A phenylalanine sits on a strand of this YhcH/YjgK/YiaL family protein from the Tenebrionibacter/Tenebrionicola group, offering its ring to a nanobody in a site that mixes hydrophobic and charged residues.

Target: MIVGNILAPLHWLPVTVRQAIERFKVNKIRERPGGRYAIDGDRLFVLISDDMTEPREARLAEYHMHYLEIHIVLDGREGIAFSCHPAGHAGNNWLVENDVVFIAEGQQEKILILEPDDFAIFWPGEVYKPLCAVDEPARLRKAIIKMWVK

Starting nanobody: QVQLVESGGGLVQPGGSLRLSCAASGSLNDDHLYGWYRQAPGKQRELVAHIMGGDFLKYADSVKGRFTISRDNAKNTVYLQMNSLKPEDTAVYYCNEKDLDPSRWFRYSASQYQSWGQGTQVTVSS

All structures and binding effects described here are computed predictions rather than measurements. Numbering runs sequentially along each chain and follows no antibody scheme.

That phenylalanine, target Phe102, initially meets binder Met52 and Phe56 from CDR2, the second binding loop, and Leu100 from CDR3. Each candidate applies swaps to the reference, the best nanobody so far, and is compared with it. Swaps carry forward only when a candidate becomes the reference.

The first swap is Leu33Ile, in CDR1, where the leucine rests against target Leu60. Predicted affinity decreases. Isoleucine still reaches Leu60, but the pose shifts, gaining contact with target Trp94 while binder Met52 leaves target Phe102. Branching closer to the backbone may fit this spot less well.

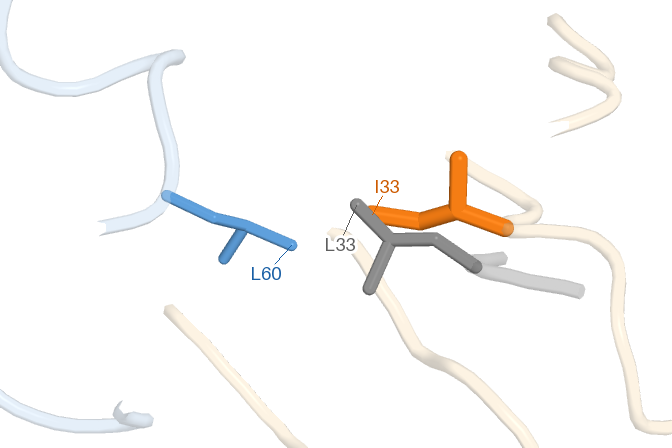
Leu33Ile beside target Leu60, with the old side chain gray, the new one orange and the target blue. Each close-up shows one of several predicted models, with close polar atoms joined by dashes; the text follows the consensus of the predictions, so the two can differ.

Trp105Arg replaces a CDR3 tryptophan that has no steady partner. Predicted affinity is about the same. The arginine forms a salt bridge with target Glu62 but lies near target Arg59, so attraction and repulsion may cancel.

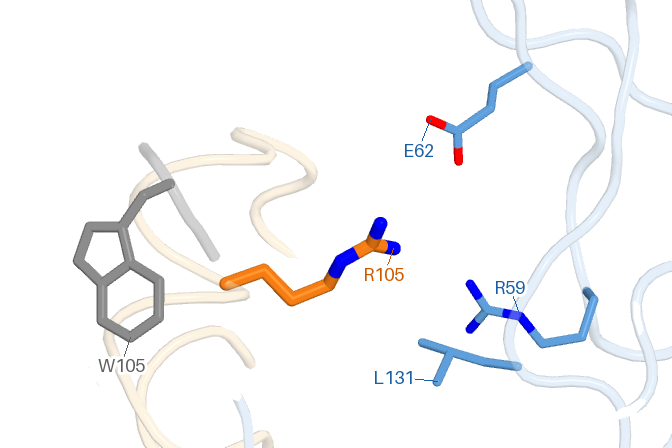
Trp105Arg with target Arg59, Glu62 and Leu131.

Phe106Val + Tyr108Gly + Ala110Ile alters three CDR3 residues, of which only Phe106 has a steady contact, with target Ser49. Predicted affinity hardly moves. Val106 and Gly108 merely graze the target, while the Ile110 backbone hydrogen-bonds to target Asp51, perhaps offsetting the lost packing.

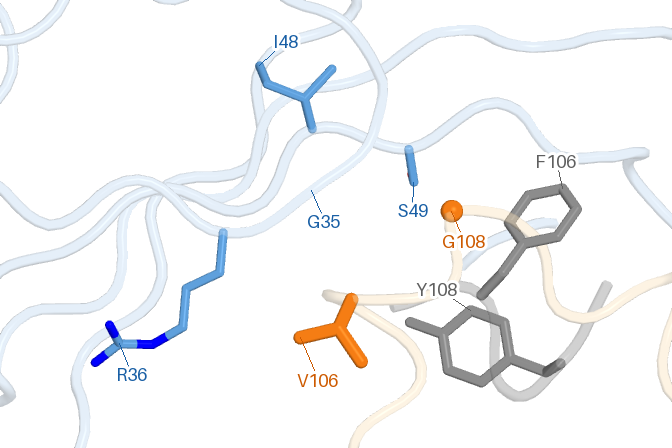
Phe106Val and Tyr108Gly with target Gly35, Arg36, Ile48 and Ser49.

In Asp101Ile + Pro102Tyr + Tyr113Arg, the old aspartate brushes target Asn98, the proline lies against target Asn98 and Val100, and the tyrosine has no steady contact. This candidate is expected to enhance affinity and becomes the reference. None of the new side chains makes a firm contact, although the pose shifts and binder Trp105 meets target Asp42. The contacts do not explain the gain or single out a swap.

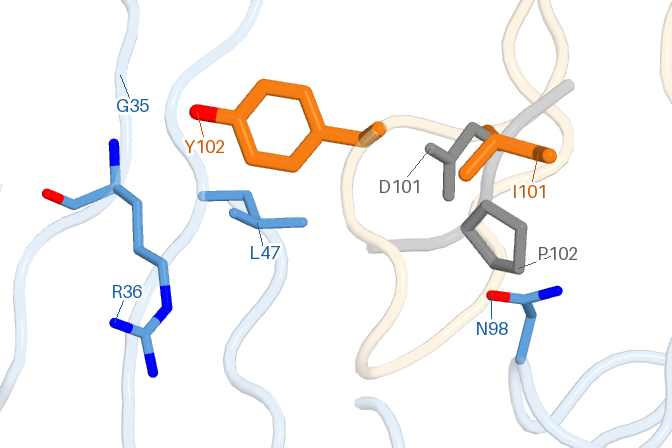
Pro102Tyr and Asp101Ile with target Gly35, Arg36, Leu47 and Asn98.

Leu33Thr + Phe106Trp + Ser109Lys changes the leucine on target Leu60, a phenylalanine now skimming target Arg36 and Leu47, and an unengaged serine. Predicted affinity is far lower. Trp106 settles against Arg36 in a shifted pose, but Thr33 scarcely reaches Leu60. Lost hydrophobic packing there is a plausible cause, though the other swaps may contribute.

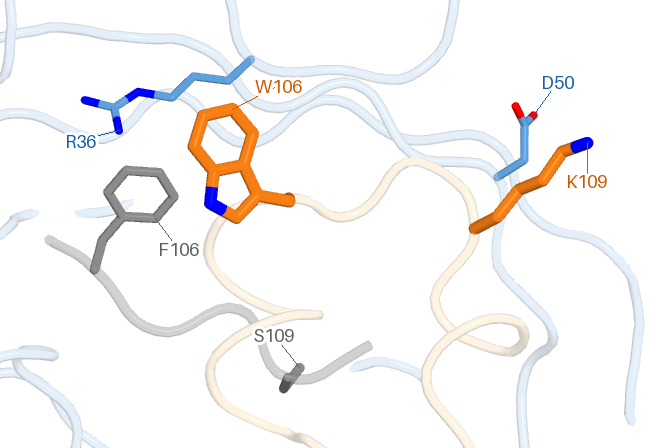
Phe106Trp and Ser109Lys with target Arg36 and Asp50.

Asp31Asn + Leu33Phe + Leu57Phe replaces residues that touch target Leu95, Leu60 and, faintly, Ala104, respectively. The combination is predicted to destabilize the complex. Phe33 spans target Leu60 and Phe102, but Asn31 loosens from Leu95, and binder Lys58 loses its hydrogen bonds to the backbone of target Glu57 and Arg59. The added bulk may push the nanobody out of position.

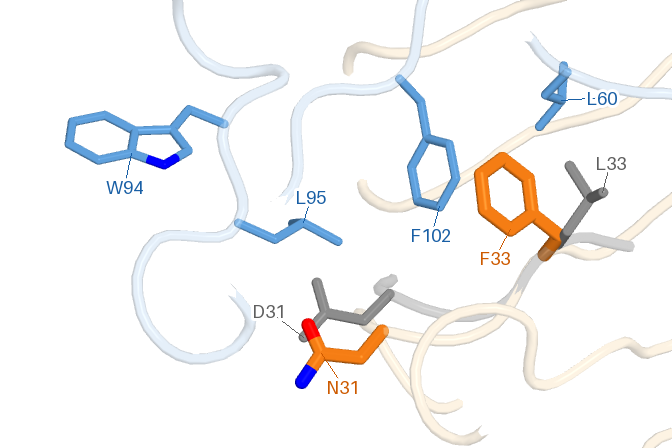
Leu33Phe and Asp31Asn with target Leu60, Trp94, Leu95 and Phe102.

Next comes Phe56Tyr + Lys58Arg + Arg107Tyr. Binder Phe56 nestles among target Leu60, Phe102, Ile103 and Ala104, Lys58 makes those backbone hydrogen bonds, and Arg107 brushes target Glu62, His64 and Glu69. Predicted affinity is essentially unchanged. Tyr56 and Arg58 keep their predecessors' contacts, as their similar chemistry would suggest, and Tyr107 lies against target Gly34, Gly35 and Ser49 without net benefit.

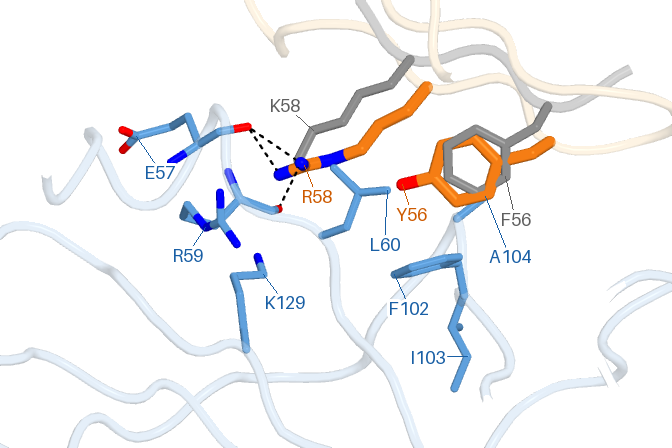
Lys58Arg and Phe56Tyr with target Glu57, Arg59, Leu60 and Phe102.

Arg104Asn shortens a CDR3 side chain that only grazes target Glu97 and Asn98. Predicted affinity stays level. Asparagine hydrogen-bonds to target Lys146 and the Asn98 backbone. Polar groups must give up water to form such bonds, which may leave little profit.

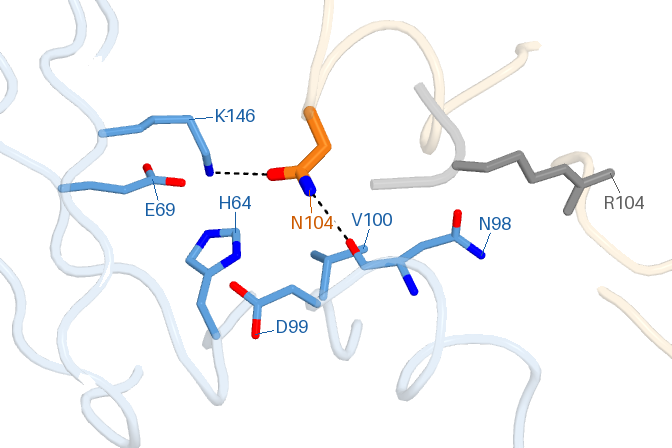
Arg104Asn with target His64, Asn98, Val100 and Lys146.

Arg104Leu puts a hydrophobic residue in place of the same loosely engaged arginine. Predicted affinity increases, and this candidate becomes the reference. Leucine packs against target Val100, and binder Trp105 moves from target Asp42 to Tyr67. Asparagine also removes the charge and brings Trp105 to Tyr67, so the leucine's own nonpolar contact is the likelier source of the gain.

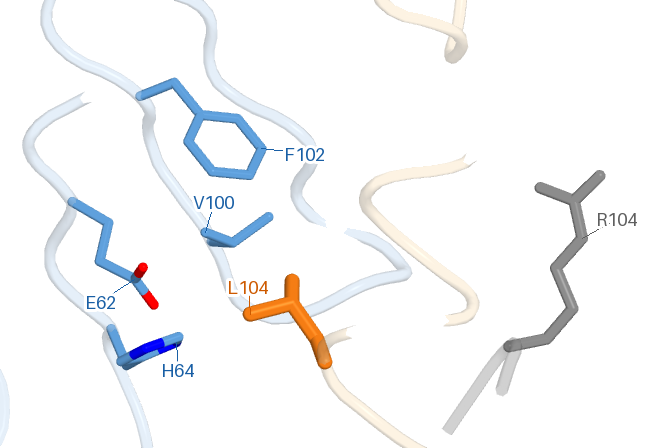
Arg104Leu with target Glu62, His64, Val100 and Phe102.

Leu100Pro + Ser103Arg + Arg107Gly also falls within CDR3. Binder Leu100 rests on target Phe102 and Ser103 skims target Leu47, while Arg107 now pairs with target Glu62 and contacts target Ser49 and Ile144. The trio is predicted to stabilize the complex and becomes the reference. Pro100 keeps the Phe102 contact, Arg103 takes over the Glu62 salt bridge despite nearby target Arg59, and binder Leu104 gains packing on target His64 and a backbone hydrogen bond to target Lys146. Rigid proline and small glycine may help seat the loop, but the credit cannot be divided.

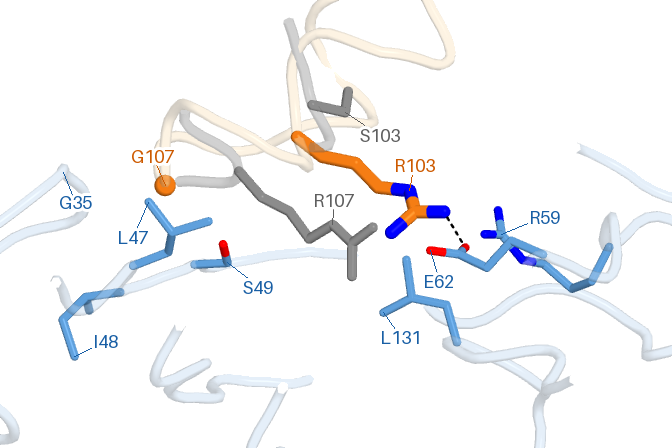
Arg107Gly and Ser103Arg with target Leu47, Ser49, Arg59 and Glu62.

Leu33His + Asp55His + Arg103Gly exchanges the partner of target Leu60, an aspartate brushing target Trp94, and the arginine paired with target Glu62. Predicted affinity decreases sharply. His33 hardly meets Leu60, His55 has no steady partner, and glycine cannot form the salt bridge. Losing packing and charge pairing together probably explains the size of the drop.

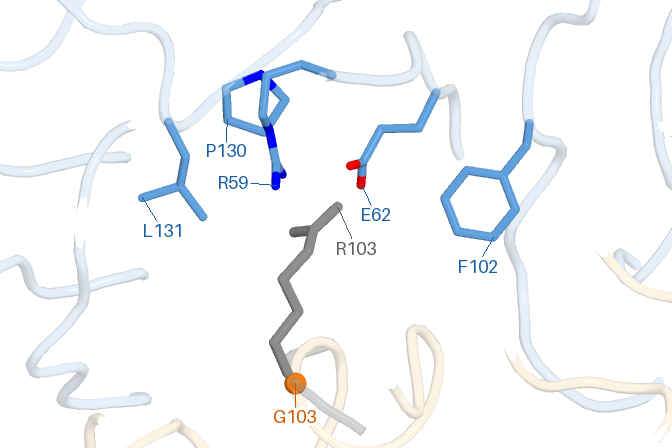
Arg103Gly with target Arg59, Glu62, Phe102 and Leu131.

Phe56Tyr + Tyr108Ser + Ser109Lys involves the ring on target Leu60 and Phe102, a tyrosine lightly touching target Ile48, and a serine hydrogen-bonded to the backbone of target Asp50. Predicted affinity is similar. Tyr56 retains most of the packing and Lys109 gives up the bond, while Ser108 pairs backbone to backbone with Ile48, possibly an even trade.

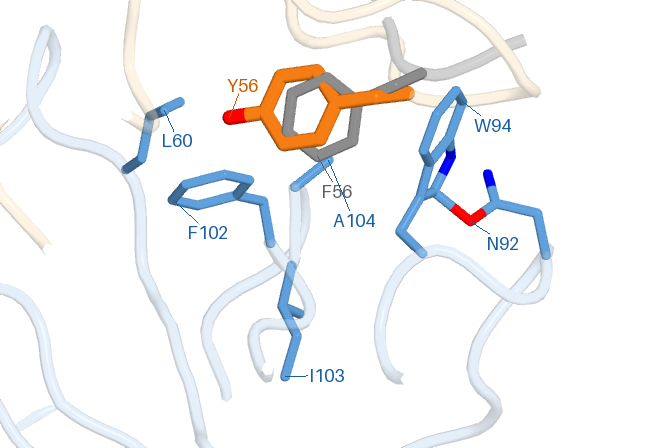
Phe56Tyr with target Leu60, Asn92, Phe102, Ile103 and Ala104.

Phe106Pro replaces a ring with only a glancing contact at target Leu47. It is expected to reduce affinity greatly. Proline meets target Gly35, but two backbone hydrogen bonds disappear, from binder Leu104 to target Lys146 and from binder Trp105 to target Arg36. Since valine is tolerated here in an earlier combination, proline's constraint on the backbone is a likelier cause than the missing aromatic ring.

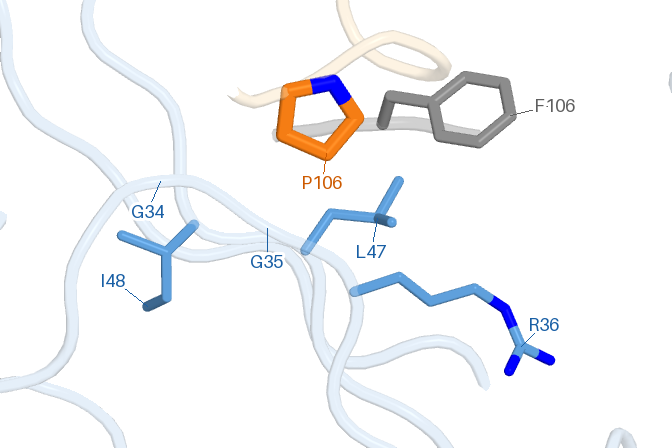
Phe106Pro with target Gly35, Arg36 and Leu47.

Leu33Ser + Arg103Asn + Tyr108Leu changes the partners of target Leu60 and Glu62, along with the tyrosine near target Ile48. Predicted affinity is much lower. Ser33 makes no steady contact, Asn103 forms no salt bridge, and binder Leu104 loses its bond to target Lys146. The shorter polar side chains probably cannot fill either role.

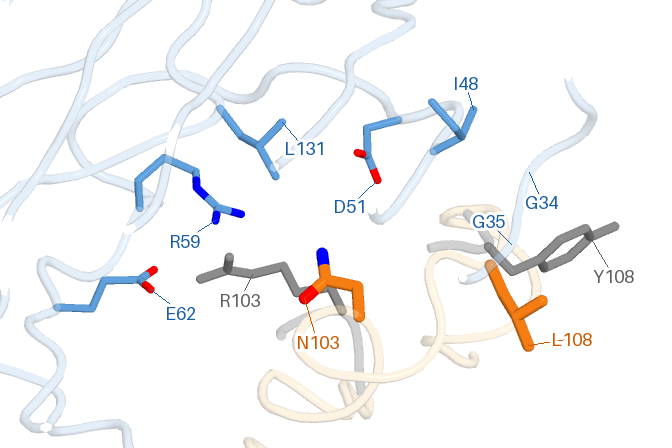
Arg103Asn and Tyr108Leu with target Ile48, Asp51, Arg59 and Glu62.

In Leu104Ile + Ala110Arg + Ser111Phe, the old leucine sits on target His64 and Val100, the alanine backbone bonds to target Asp51, and the serine brushes that same aspartate. Predicted affinity holds steady. Ile104 keeps the leucine's contacts and adds target Phe102, Arg110 loses the backbone bond, and Phe111 lies against target Asp51, Met52 and Arg139. Isoleucine seems an adequate substitute, but more contacts need not mean higher predicted affinity.

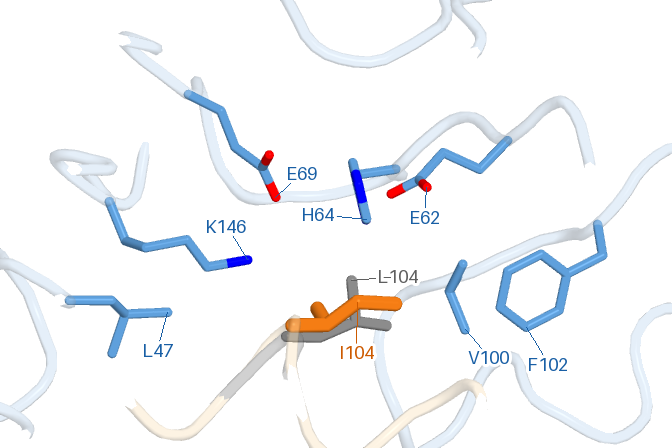
Leu104Ile with target His64, Val100, Phe102 and Lys146.

Gly53Asn + Arg103Gln + Leu104Val alters a CDR2 glycine grazing target Trp94, the arginine on target Glu62, and the leucine on target His64 and Val100. Predicted affinity is lower. Asn53 finds no steady partner, neutral glutamine lacks the salt bridge, and valine trades the leucine's contacts for target Phe102. Either CDR3 loss could be responsible.

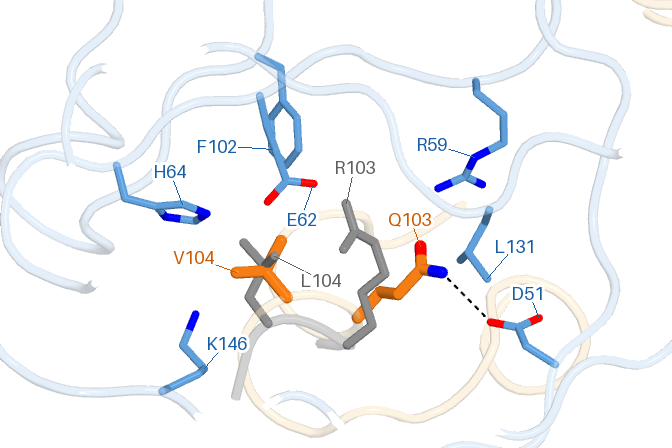
Leu104Val and Arg103Gln with target Glu62, His64, Phe102 and Lys146.

Gly53Tyr + Arg103His + Ser109Tyr puts rings in place of the glycine near target Trp94, the arginine paired with target Glu62, and the serine bonded to target Asp50. This is predicted to destabilize the complex severely. Tyr53 reaches target Asn93 and Leu95, but the salt bridge, the serine's bond and the binder's backbone bonds to target Arg36 and Lys146 all vanish. The new packing apparently cannot make up for a loosened CDR3.

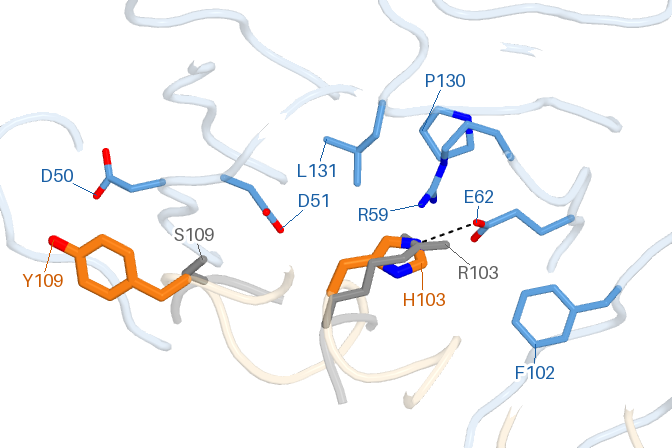
Arg103His and Ser109Tyr with target Asp50, Asp51, Arg59 and Glu62.

Gly53Pro + Lys58Tyr + Phe106Thr changes the same glycine, the lysine bonded to the backbone of target Glu57 and Arg59, and the ring skimming target Leu47. The candidate is expected to reduce affinity. Pro53 meets target Trp94 and Tyr58 lies along target Pro55, Glu57 and Ala58, but the lysine's hydrogen bonds are gone and binder Met52 leaves target Phe102. Those bonds may matter, since the tolerated arginine at position 58 preserves them.

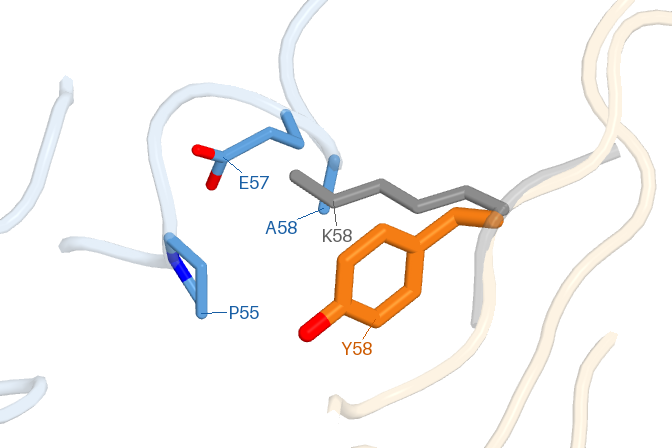
Lys58Tyr with target Pro55, Glu57 and Ala58.

The best design overall carries Leu100Pro + Asp101Ile + Pro102Tyr + Ser103Arg + Arg104Leu + Arg107Gly + Tyr113Arg, all in CDR3. Its predicted affinity is far higher than the starting nanobody's, and its interface is modelled with confidence.

Final nanobody: QVQLVESGGGLVQPGGSLRLSCAASGSLNDDHLYGWYRQAPGKQRELVAHIMGGDFLKYADSVKGRFTISRDNAKNTVYLQMNSLKPEDTAVYYCNEKDPIYRLWFGYSASQRQSWGQGTQVTVSS

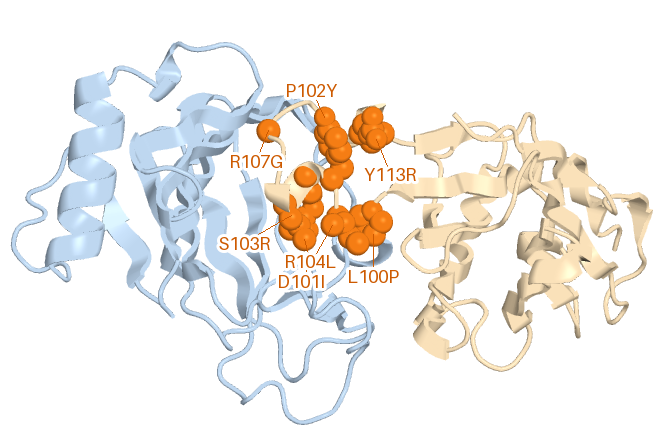
The final complex, with the target pale blue, the binder pale orange and side chains that differ from the start as orange spheres.

For this target, the predictions favor hydrophobic cover over its Leu60 and Phe102, supplied by binder Leu33, Met52, Pro100 and an aromatic ring at 56. They also favor leucine or isoleucine at binder position 104, against target His64 and Val100, where Arg104Leu is the only gain traced to a single swap. Beside it, binder Trp105 ends up packed against target Phe45, Tyr67 and Lys146.

Among polar contacts, they favor lysine or arginine at binder position 58, donating hydrogen bonds to the target backbone, and arginine at 103, paired with target Glu62, although both preferences rest on combined swaps. Binder positions 108, 110 and 111 appear more forgiving.

The predictions argue against proline at binder position 106, against removing the charge at 103, and against replacing Leu33, since every candidate that does so has lower predicted affinity. New packing is a poor exchange when it costs the hydrogen bonds that hold the CDR3 backbone to target Arg36 and Lys146.